Target, the iron(3+)-hydroxamate import ATP-binding protein FhuC: MSSDVLRLNNVTLAWGNQTILKEISGGFRRGSFTAIVGPNGAGKSTLIKALAGQLAPKSGEILLAPEFKRNIALLPQQSELDRDFPMTTFDLVSMGVWRHLGPFRSLSSAQRQQIMQALVQVGLVEQAQDLIGSLSGGQLQRALFARLLVRDAQLIILDEPFAAVDEETQEGLIPILQQWHRDGRTLLIVLHDEELVQRIVPETLVIGRGVVAWGPTAETFTTANMRTAQRRCRAIG

Starting nanobody, numbered sequentially along the chain: EVQLVESGGGVVQPGGSLRLSCVASRIDIGDHWMAWYRQTPGNQRDWLATINPGGSTYYADSVKGRFTVSRDNAKNTVYLQMNSLRPEDTALYYCRDLSDYYWGQGTLVTVSS

Backbone model:
Amino acid sequence: MSSDVLRLNNVTLAWGNQTILKEISGGFRRGSFTAIVGPNGAGKSTLIKALAGQLAPKSGEILLAPEFKRNIALLPQQSELDRDFPMTTFDLVSMGVWRHLGPFRSLSSAQRQQIMQALVQVGLVEQAQDLIGSLSGGQLQRALFARLLVRDAQLIILDEPFAAVDEETQEGLIPILQQWHRDGRTLLIVLHDEELVQRIVPETLVIGRGVVAWGPTAETFTTANMRTAQRRCRAIG
Amino acid sequence: EVQLVESGGGVVQPGGSLRLSCVASRIDIGDHWMAWYRQTPGNQRDWLATINPGGSTYYADSVKGRFTVSRDNAKNTVYLQMNSLRPEDTALYYCRDLSDYYWGQGTLVTVSS
């Protein structure tokens, strides 16, 4: 009986012939909240894509607990989003409920209220009818968090969710992460800010071409482990 | 794993028409926001058209009136009907799942001058 949502058995990840991460083994427990850290180029976004099912491993296997099938949400980096299409903030957030529509494929009043409550929670009610192309990076990120609130997934994977936002927006969104964790959801988050990870994330996975350390944040996110990760990444270029 | 496979690209004369298809596996496109993009060498991918689960459609100004997005949920397929094609429509055309951020592999459309 496995308590893991995701288990990696000797996983190697590559883009074509270029190996990015080697021989990763371990598991993410149900209800855990884990930060994935490492130097630039360590393979963090590659790992996230593999865990979300968007990249098949070159070798090894990634096992997802069956009850989490179709119960995963990924928040990618903003650089992977195109803002040119004529979608309102409300439309973007509404994507969280479309998976649960009945045969008429329309939003109920309860679903519309759910969307508006998520927009209230992230401070975007006034922008609900604005096109997403007009939003600042911080506003777009808040809209994407509102979509996650509406999506209500049990495994939530966030790729650098605070990179394009100011500290005020970051601090306003952190309680959402903490509430998801208290509710028993499983969270994986890529962060670069050591102070933030030490403050809010109980477990850490340090990567540098592979696993450097994996465990409780206080014991794992250390200067020594980060130096080891940096050396491993520099050794190959 | 989710796959989006585009087809229907080819060579066509200016003023001609093509119909692109995007067949999806392991998702139900009826529940997703689906889109078409295109890319010319050295440039970012440009959004062209979107269809939402409710059947509403949206178009970039550059293709409005010439291109039509549609879908057939029974075949799990999204279509892009392209009419009145111009040399500047020459590009690699991609299908995208906006709901879950998947991309297809692309199909090449060449409009000869």

All structures and outcomes here were computed, and none was measured experimentally.

The site on FhuC combined a hydrophobic surface (Pro76, Leu81, Phe85, Met87, Met95, Trp98) with polar residues including Gln54, Asp82, Arg99, Arg105 and Arg147. The nanobody's CDR1 met target Met95 and Arg105, CDR2 met target Trp98, and CDR3 reached target Gln54, Phe85 and Arg147. Each step made substitutions in the template, the best nanobody up to that point.

## Step 1: positions 32, 33, 53

His32 to Gln, Trp33 to Leu and Pro53 to Tyr were predicted to be strongly deleterious. Trp33 had covered target Met87, Asp91 and Met95, and Pro53 had rested on target Trp98. The variant could not be placed reliably, so its contacts offered no explanation.

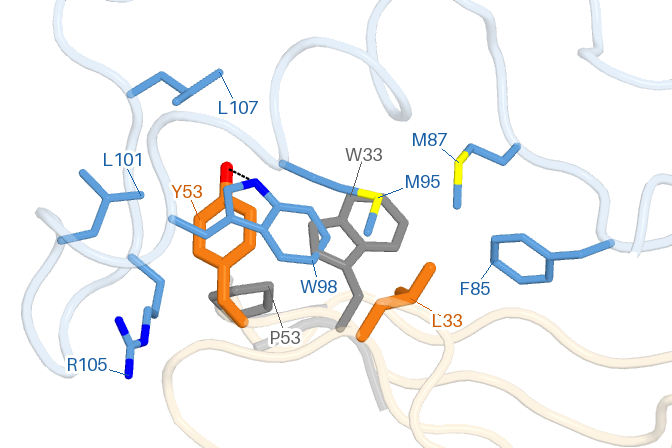
Trp33 to Leu and Pro53 to Tyr near target Met95 and Trp98, with old side chains gray, new ones orange and target residues blue. These views use one predicted model apiece and draw its polar contacts as dashes; only those that persist from model to model count as bonds in the text.

## Step 2: positions 54, 58, 99, 102

With Gly54 to Asn, Tyr58 to Lys, Ser99 to Asp and Tyr102 to Gln, predicted binding was weaker. Lys58 traded packing on target Pro86 for a hydrogen bond to its backbone. Asp99 lost the backbone hydrogen bond to target Arg147 and lay against target Met95, probably a poor neighbour for a charge.

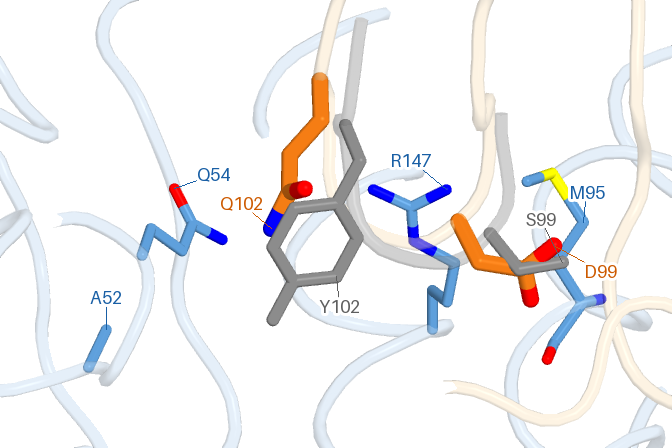
Ser99 to Asp and Tyr102 to Gln near target Gln54, Met95 and Arg147.

## Step 3: positions 54, 99, 100

Gly54 to Thr, Ser99 to Pro and Asp100 to Glu made the modelled interface deteriorate sharply. No dependable pose emerged. Ser99 and Asp100 had made backbone hydrogen bonds to target Arg147 and Gln54, respectively, and proline, being rigid and lacking an amide hydrogen, may have disturbed that arrangement.

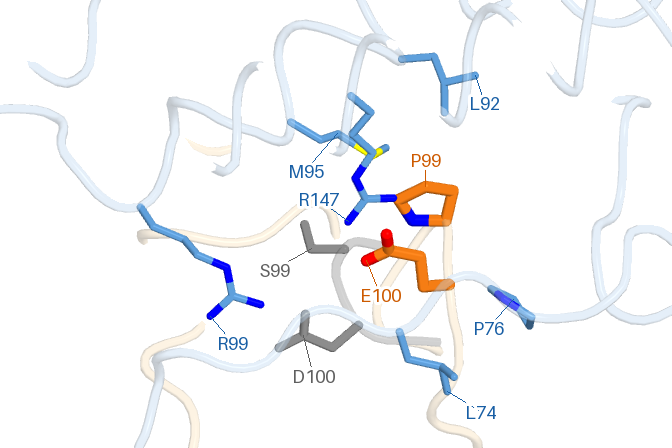
Ser99 to Pro and Asp100 to Glu, laid onto the template's pose, near target Arg99 and Arg147.

## Step 4: positions 96, 98, 101

Arg96 to Tyr, Leu98 to Trp and Tyr101 to Phe were predicted to be beneficial, and this variant became the template. Leu98 had packed only against target Phe85. The larger tryptophan also reached target Asp82, Met87, Leu92 and Met95, and its backbone bonded to Arg147. Phe101 stayed on target Pro76 and Leu81, replacing a hydrogen bond to Arg147 with packing, while Tyr96 made little contact. Fuller hydrophobic burial plausibly helped, though no substitution was tested alone.

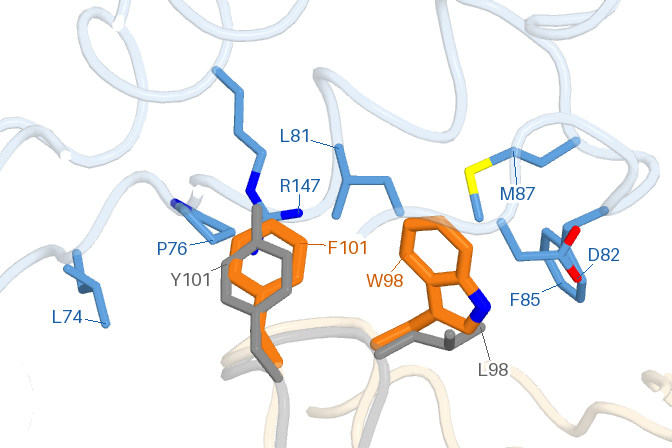
Leu98 to Trp and Tyr101 to Phe among target Pro76, Leu81, Phe85 and Met87.

## Step 5: positions 33, 54, 99

Trp33 to Leu, Gly54 to Ala and Ser99 to Trp gave a design inferior by the score. Trp99 gained packing on target Met95, Gly96, Arg147 and Arg151, and Ala54 on target Arg105, but Leu33 no longer reached target Phe85 or Asp91. The pose shifted, and binder Asp28 and Asp31 lost their salt bridges to target Arg105. Together these losses may have outweighed the gains.

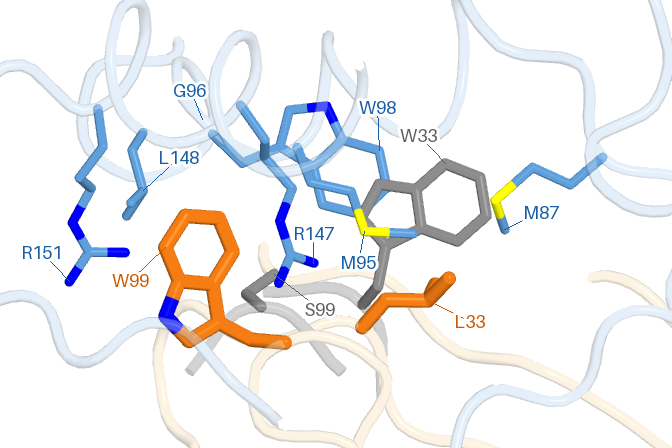
Trp33 to Leu and Ser99 to Trp near target Met95, Arg147 and Arg151.

## Step 6: positions 28, 54, 99

After Asp28 to Leu, Gly54 to Ala and Ser99 to Trp, the modelled interaction got much weaker. Trp99 again found broad packing, including target Met95 and Arg151, while uncharged Leu28 forfeited the salt bridge to target Arg105. That loss may have contributed, but the contacts hardly explained so large a drop.

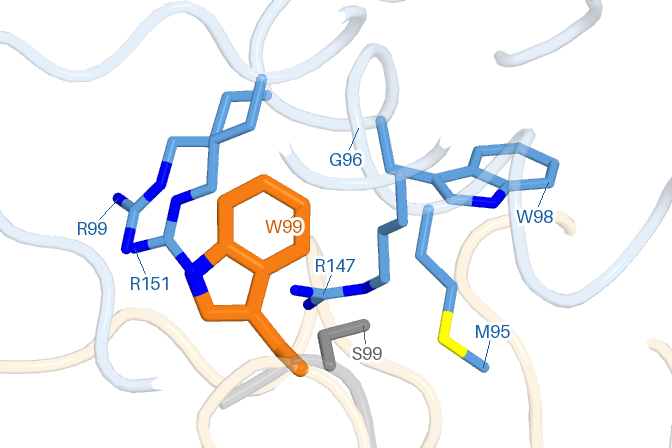
Ser99 to Trp among target Met95, Trp98, Arg99 and Arg151.

## Step 7: positions 28, 53, 96

Asp28 to Tyr, Pro53 to Ala and Tyr96 to Lys weakened predicted binding. Tyr28 could not keep the salt bridge to target Arg105, the smaller Ala53 retained target Trp98 but lost Leu101, and Lys96 found no lasting partner. Binder Trp98 also lost its contacts with target Asp82 and Arg147, suggesting a loosened CDR3.

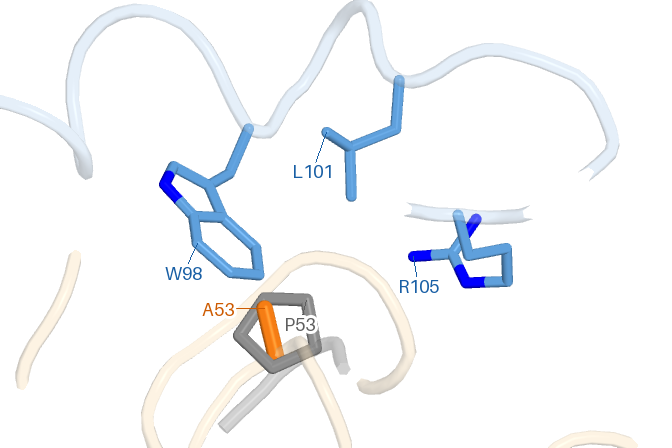
Pro53 to Ala beside target Trp98 and Leu101.

## Step 8: positions 98, 99, 101

Trp98 to Leu, Ser99 to Asp and Phe101 to Leu were far inferior by the score, with no reliable pose. Shrinking both aromatics and putting a charge between them presumably left CDR3 a poor match for the hydrophobic surface from target Pro76 to Met95.

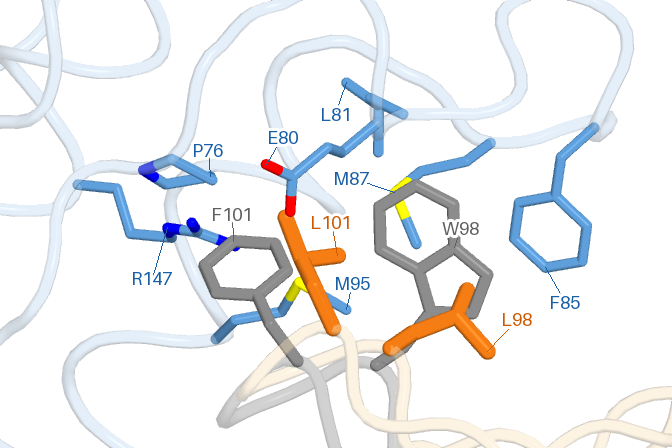
Trp98 to Leu and Phe101 to Leu near target Pro76, Leu81, Phe85 and Met95.

## Step 9: positions 31, 53, 96

The modelled interface deteriorated with Asp31 to Glu, Pro53 to Gln and Tyr96 to Phe. Glu31 preserved the salt bridge to target Arg105 but left target Trp98. Gln53 lost target Leu101, and binder Tyr37 lost its hydrogen bond to target Asp82. Several small losses may have added up.

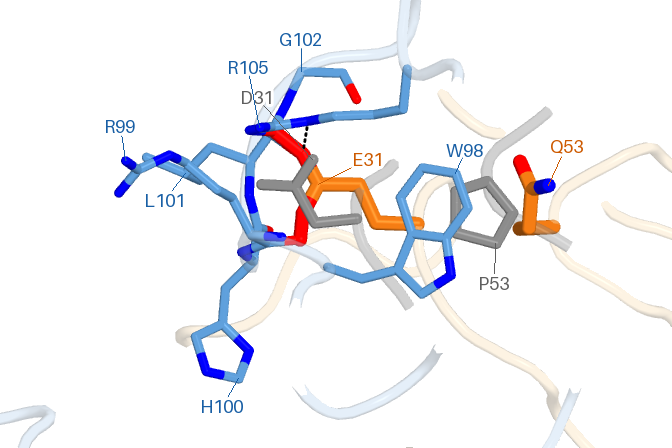
Asp31 to Glu and Pro53 to Gln near target Trp98, Leu101 and Arg105.

## Step 10: positions 28, 30, 98

Predicted binding was much weaker with Asp28 to Thr, Gly30 to Asp and Trp98 to Leu. Leu98 kept target Phe85 and Met95 but fell short of Asp82, Met87 and Leu92, again suggesting that this space suited a large ring. CDR1 suffered too: positions 28 and 31 lost their salt bridges to target Arg105, and Asp30 had no stable partner.

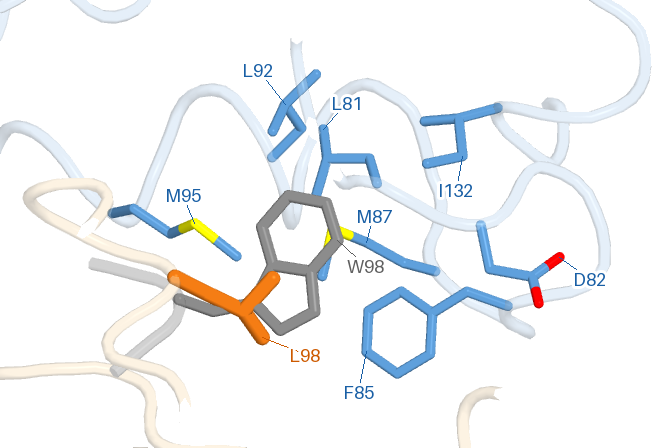
Trp98 to Leu among target Phe85, Met87, Leu92 and Met95.

## Step 11: positions 33, 54, 101

Trp33 to His, Gly54 to Leu and Phe101 to Val were predicted to be highly deleterious. The pose was too uncertain to interpret. Polar histidine may have suited target Phe85 and Met95 poorly, and valine offered less surface for target Pro76 and Leu81.

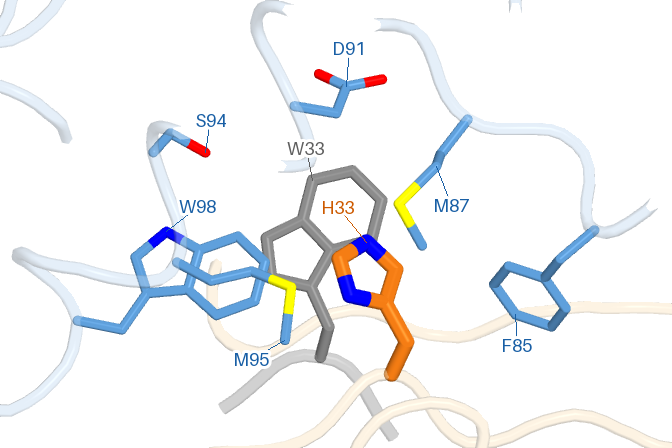
Trp33 to His near target Phe85, Met95 and Trp98.

## Step 12: positions 31, 50, 96, 102

Asp31 to Glu, Thr50 to Val, Tyr96 to Leu and Tyr102 to His made the modelled interaction weaker. Val50 added packing on target Pro86, but Glu31 lost the salt bridge to target Arg105, and His102 left target Gln54. Leu96 made no lasting contact, and binder Trp98 lost target Asp82 and Arg147, which probably added to the cost.

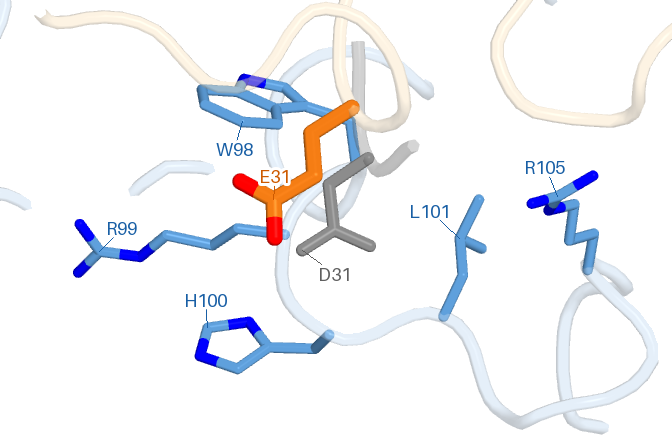
Asp31 to Glu near target Trp98, Arg99 and Arg105.

## Step 13: positions 31, 101, 102

Asp31 to Glu, Phe101 to Val and Tyr102 to Leu proved inferior by the score. Glu31 again missed target Arg105, and Leu102 only grazed target Gln54. Val101 touched target Pro76 and Glu80 but not Leu81 or Arg147, and binder Trp98 lost its bond to that arginine. Valine seemed too short to fill the ring's place.

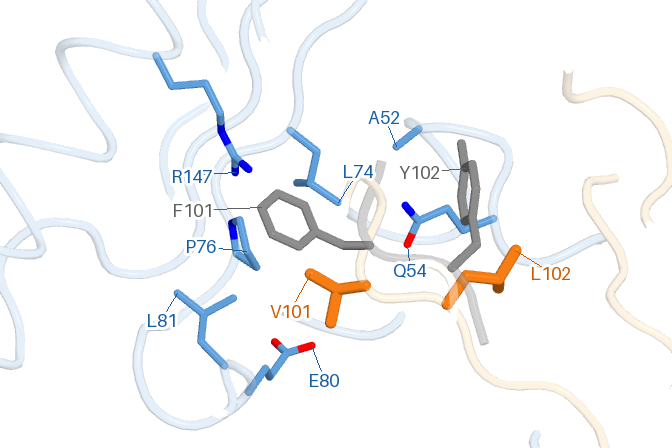
Phe101 to Val and Tyr102 to Leu near target Gln54, Pro76, Leu81 and Arg147.

## Step 14: positions 33, 54, 102

With Trp33 to Leu, Gly54 to Leu and Tyr102 to Leu, the modelled interface improved, and all three were carried forward. Leu33 held target Phe85, Met95 and Trp98, and Leu102 stayed on target Gln54. Leu54 added packing on target Leu101 and Ser106, while the binder's N-terminus engaged target Gly53 and Ala56. These gains apparently outweighed the loss of binder Asp28's salt bridge. Each leucine had appeared in an inferior variant, so context evidently mattered.

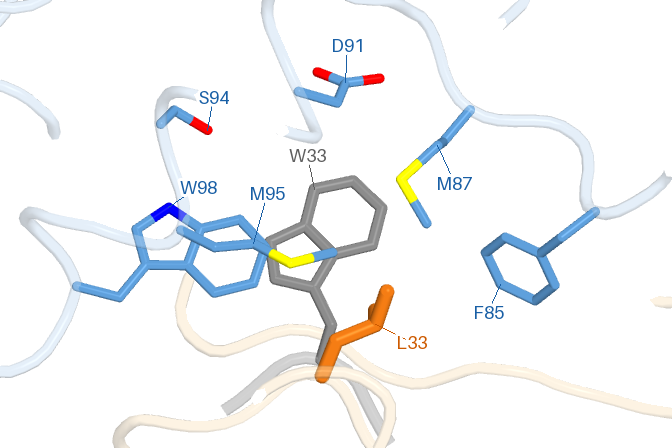
Trp33 to Leu against target Phe85, Met95 and Trp98.

## Step 15: positions 30, 54, 99, 100

Gly30 to Asp, Leu54 to Ala, Ser99 to Trp and Asp100 to Asn strengthened predicted binding, giving a new template. The pose shifted. Asp30 formed a salt bridge with target Arg70, replacing glycine's backbone bond to Arg105, against which Ala54 now packed. Asn100 gave up a salt bridge to target Arg151 and a backbone bond to Gln54. Trp99 packed on target Met95, Gly96, Arg147 and Arg151, as in step 5. The different outcome may have reflected the new Arg70 pairing, or the removal of a charge beside the tryptophan.

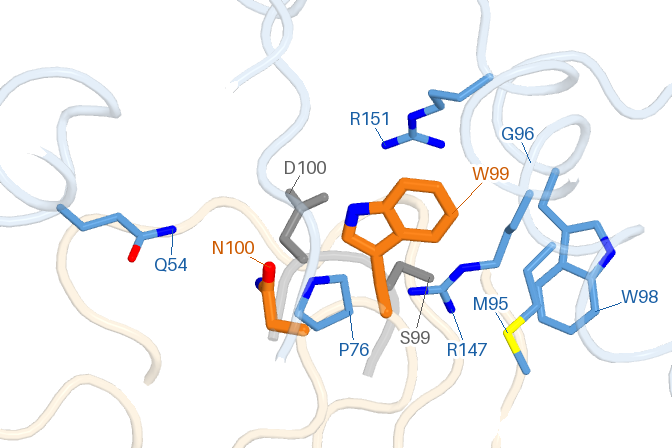
Ser99 to Trp and Asp100 to Asn near target Gln54, Met95, Arg147 and Arg151.

## The resulting design

Step 15 gave the best design, far superior to the start by the score and with a confidently predicted interface.

Its sequence: EVQLVESGGGVVQPGGSLRLSCVASRIDIDDHLMAWYRQTPGNQRDWLATINPAGSTYYADSVKGRFTVSRDNAKNTVYLQMNSLRPEDTALYYCYDWWNFLWGQGTLVTVSS

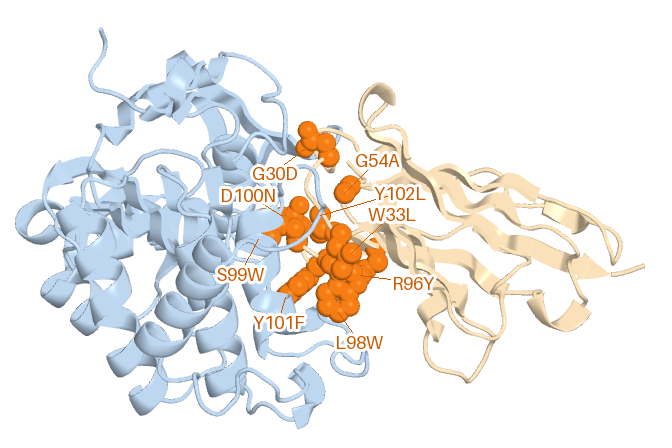
The whole final complex, with the target pale blue, the binder pale orange and side chains that differ from the start as orange spheres.

The predictions favored an aromatic CDR3. Binder Trp98 covered target Leu81, Phe85, Met87, Met95 and Ile132, and binder Phe101 covered target Pro76, Leu92, Leu144 and Arg147. The backbone at binder positions 98 and 99 bonded to target Arg147. Trp99 added packing, but appeared in an improved design only alongside Asp30, Asn100 and Leu102.

Around this core, the predictions favored hydrophobic binder residues, Leu33 and Pro53, against target Trp98, and an acidic CDR1 facing the arginines. Binder Asp28 and Asp30 paired with target Arg70, and Asp31 with target Arg99 and Arg151. At the edges, binder Gln3 and Arg26 held the target's Gly53–Gln54 loop, Tyr37 bonded to target Asp82, and Tyr96 to the backbone of target Glu80.

The predictions argued against smaller aliphatic residues at binder positions 98 and 101, Asp or Pro at 99, Glu at 31, and replacing Asp28, Pro53 or Tyr96. Every substitution came with others, so these preferences remain inferences from combinations.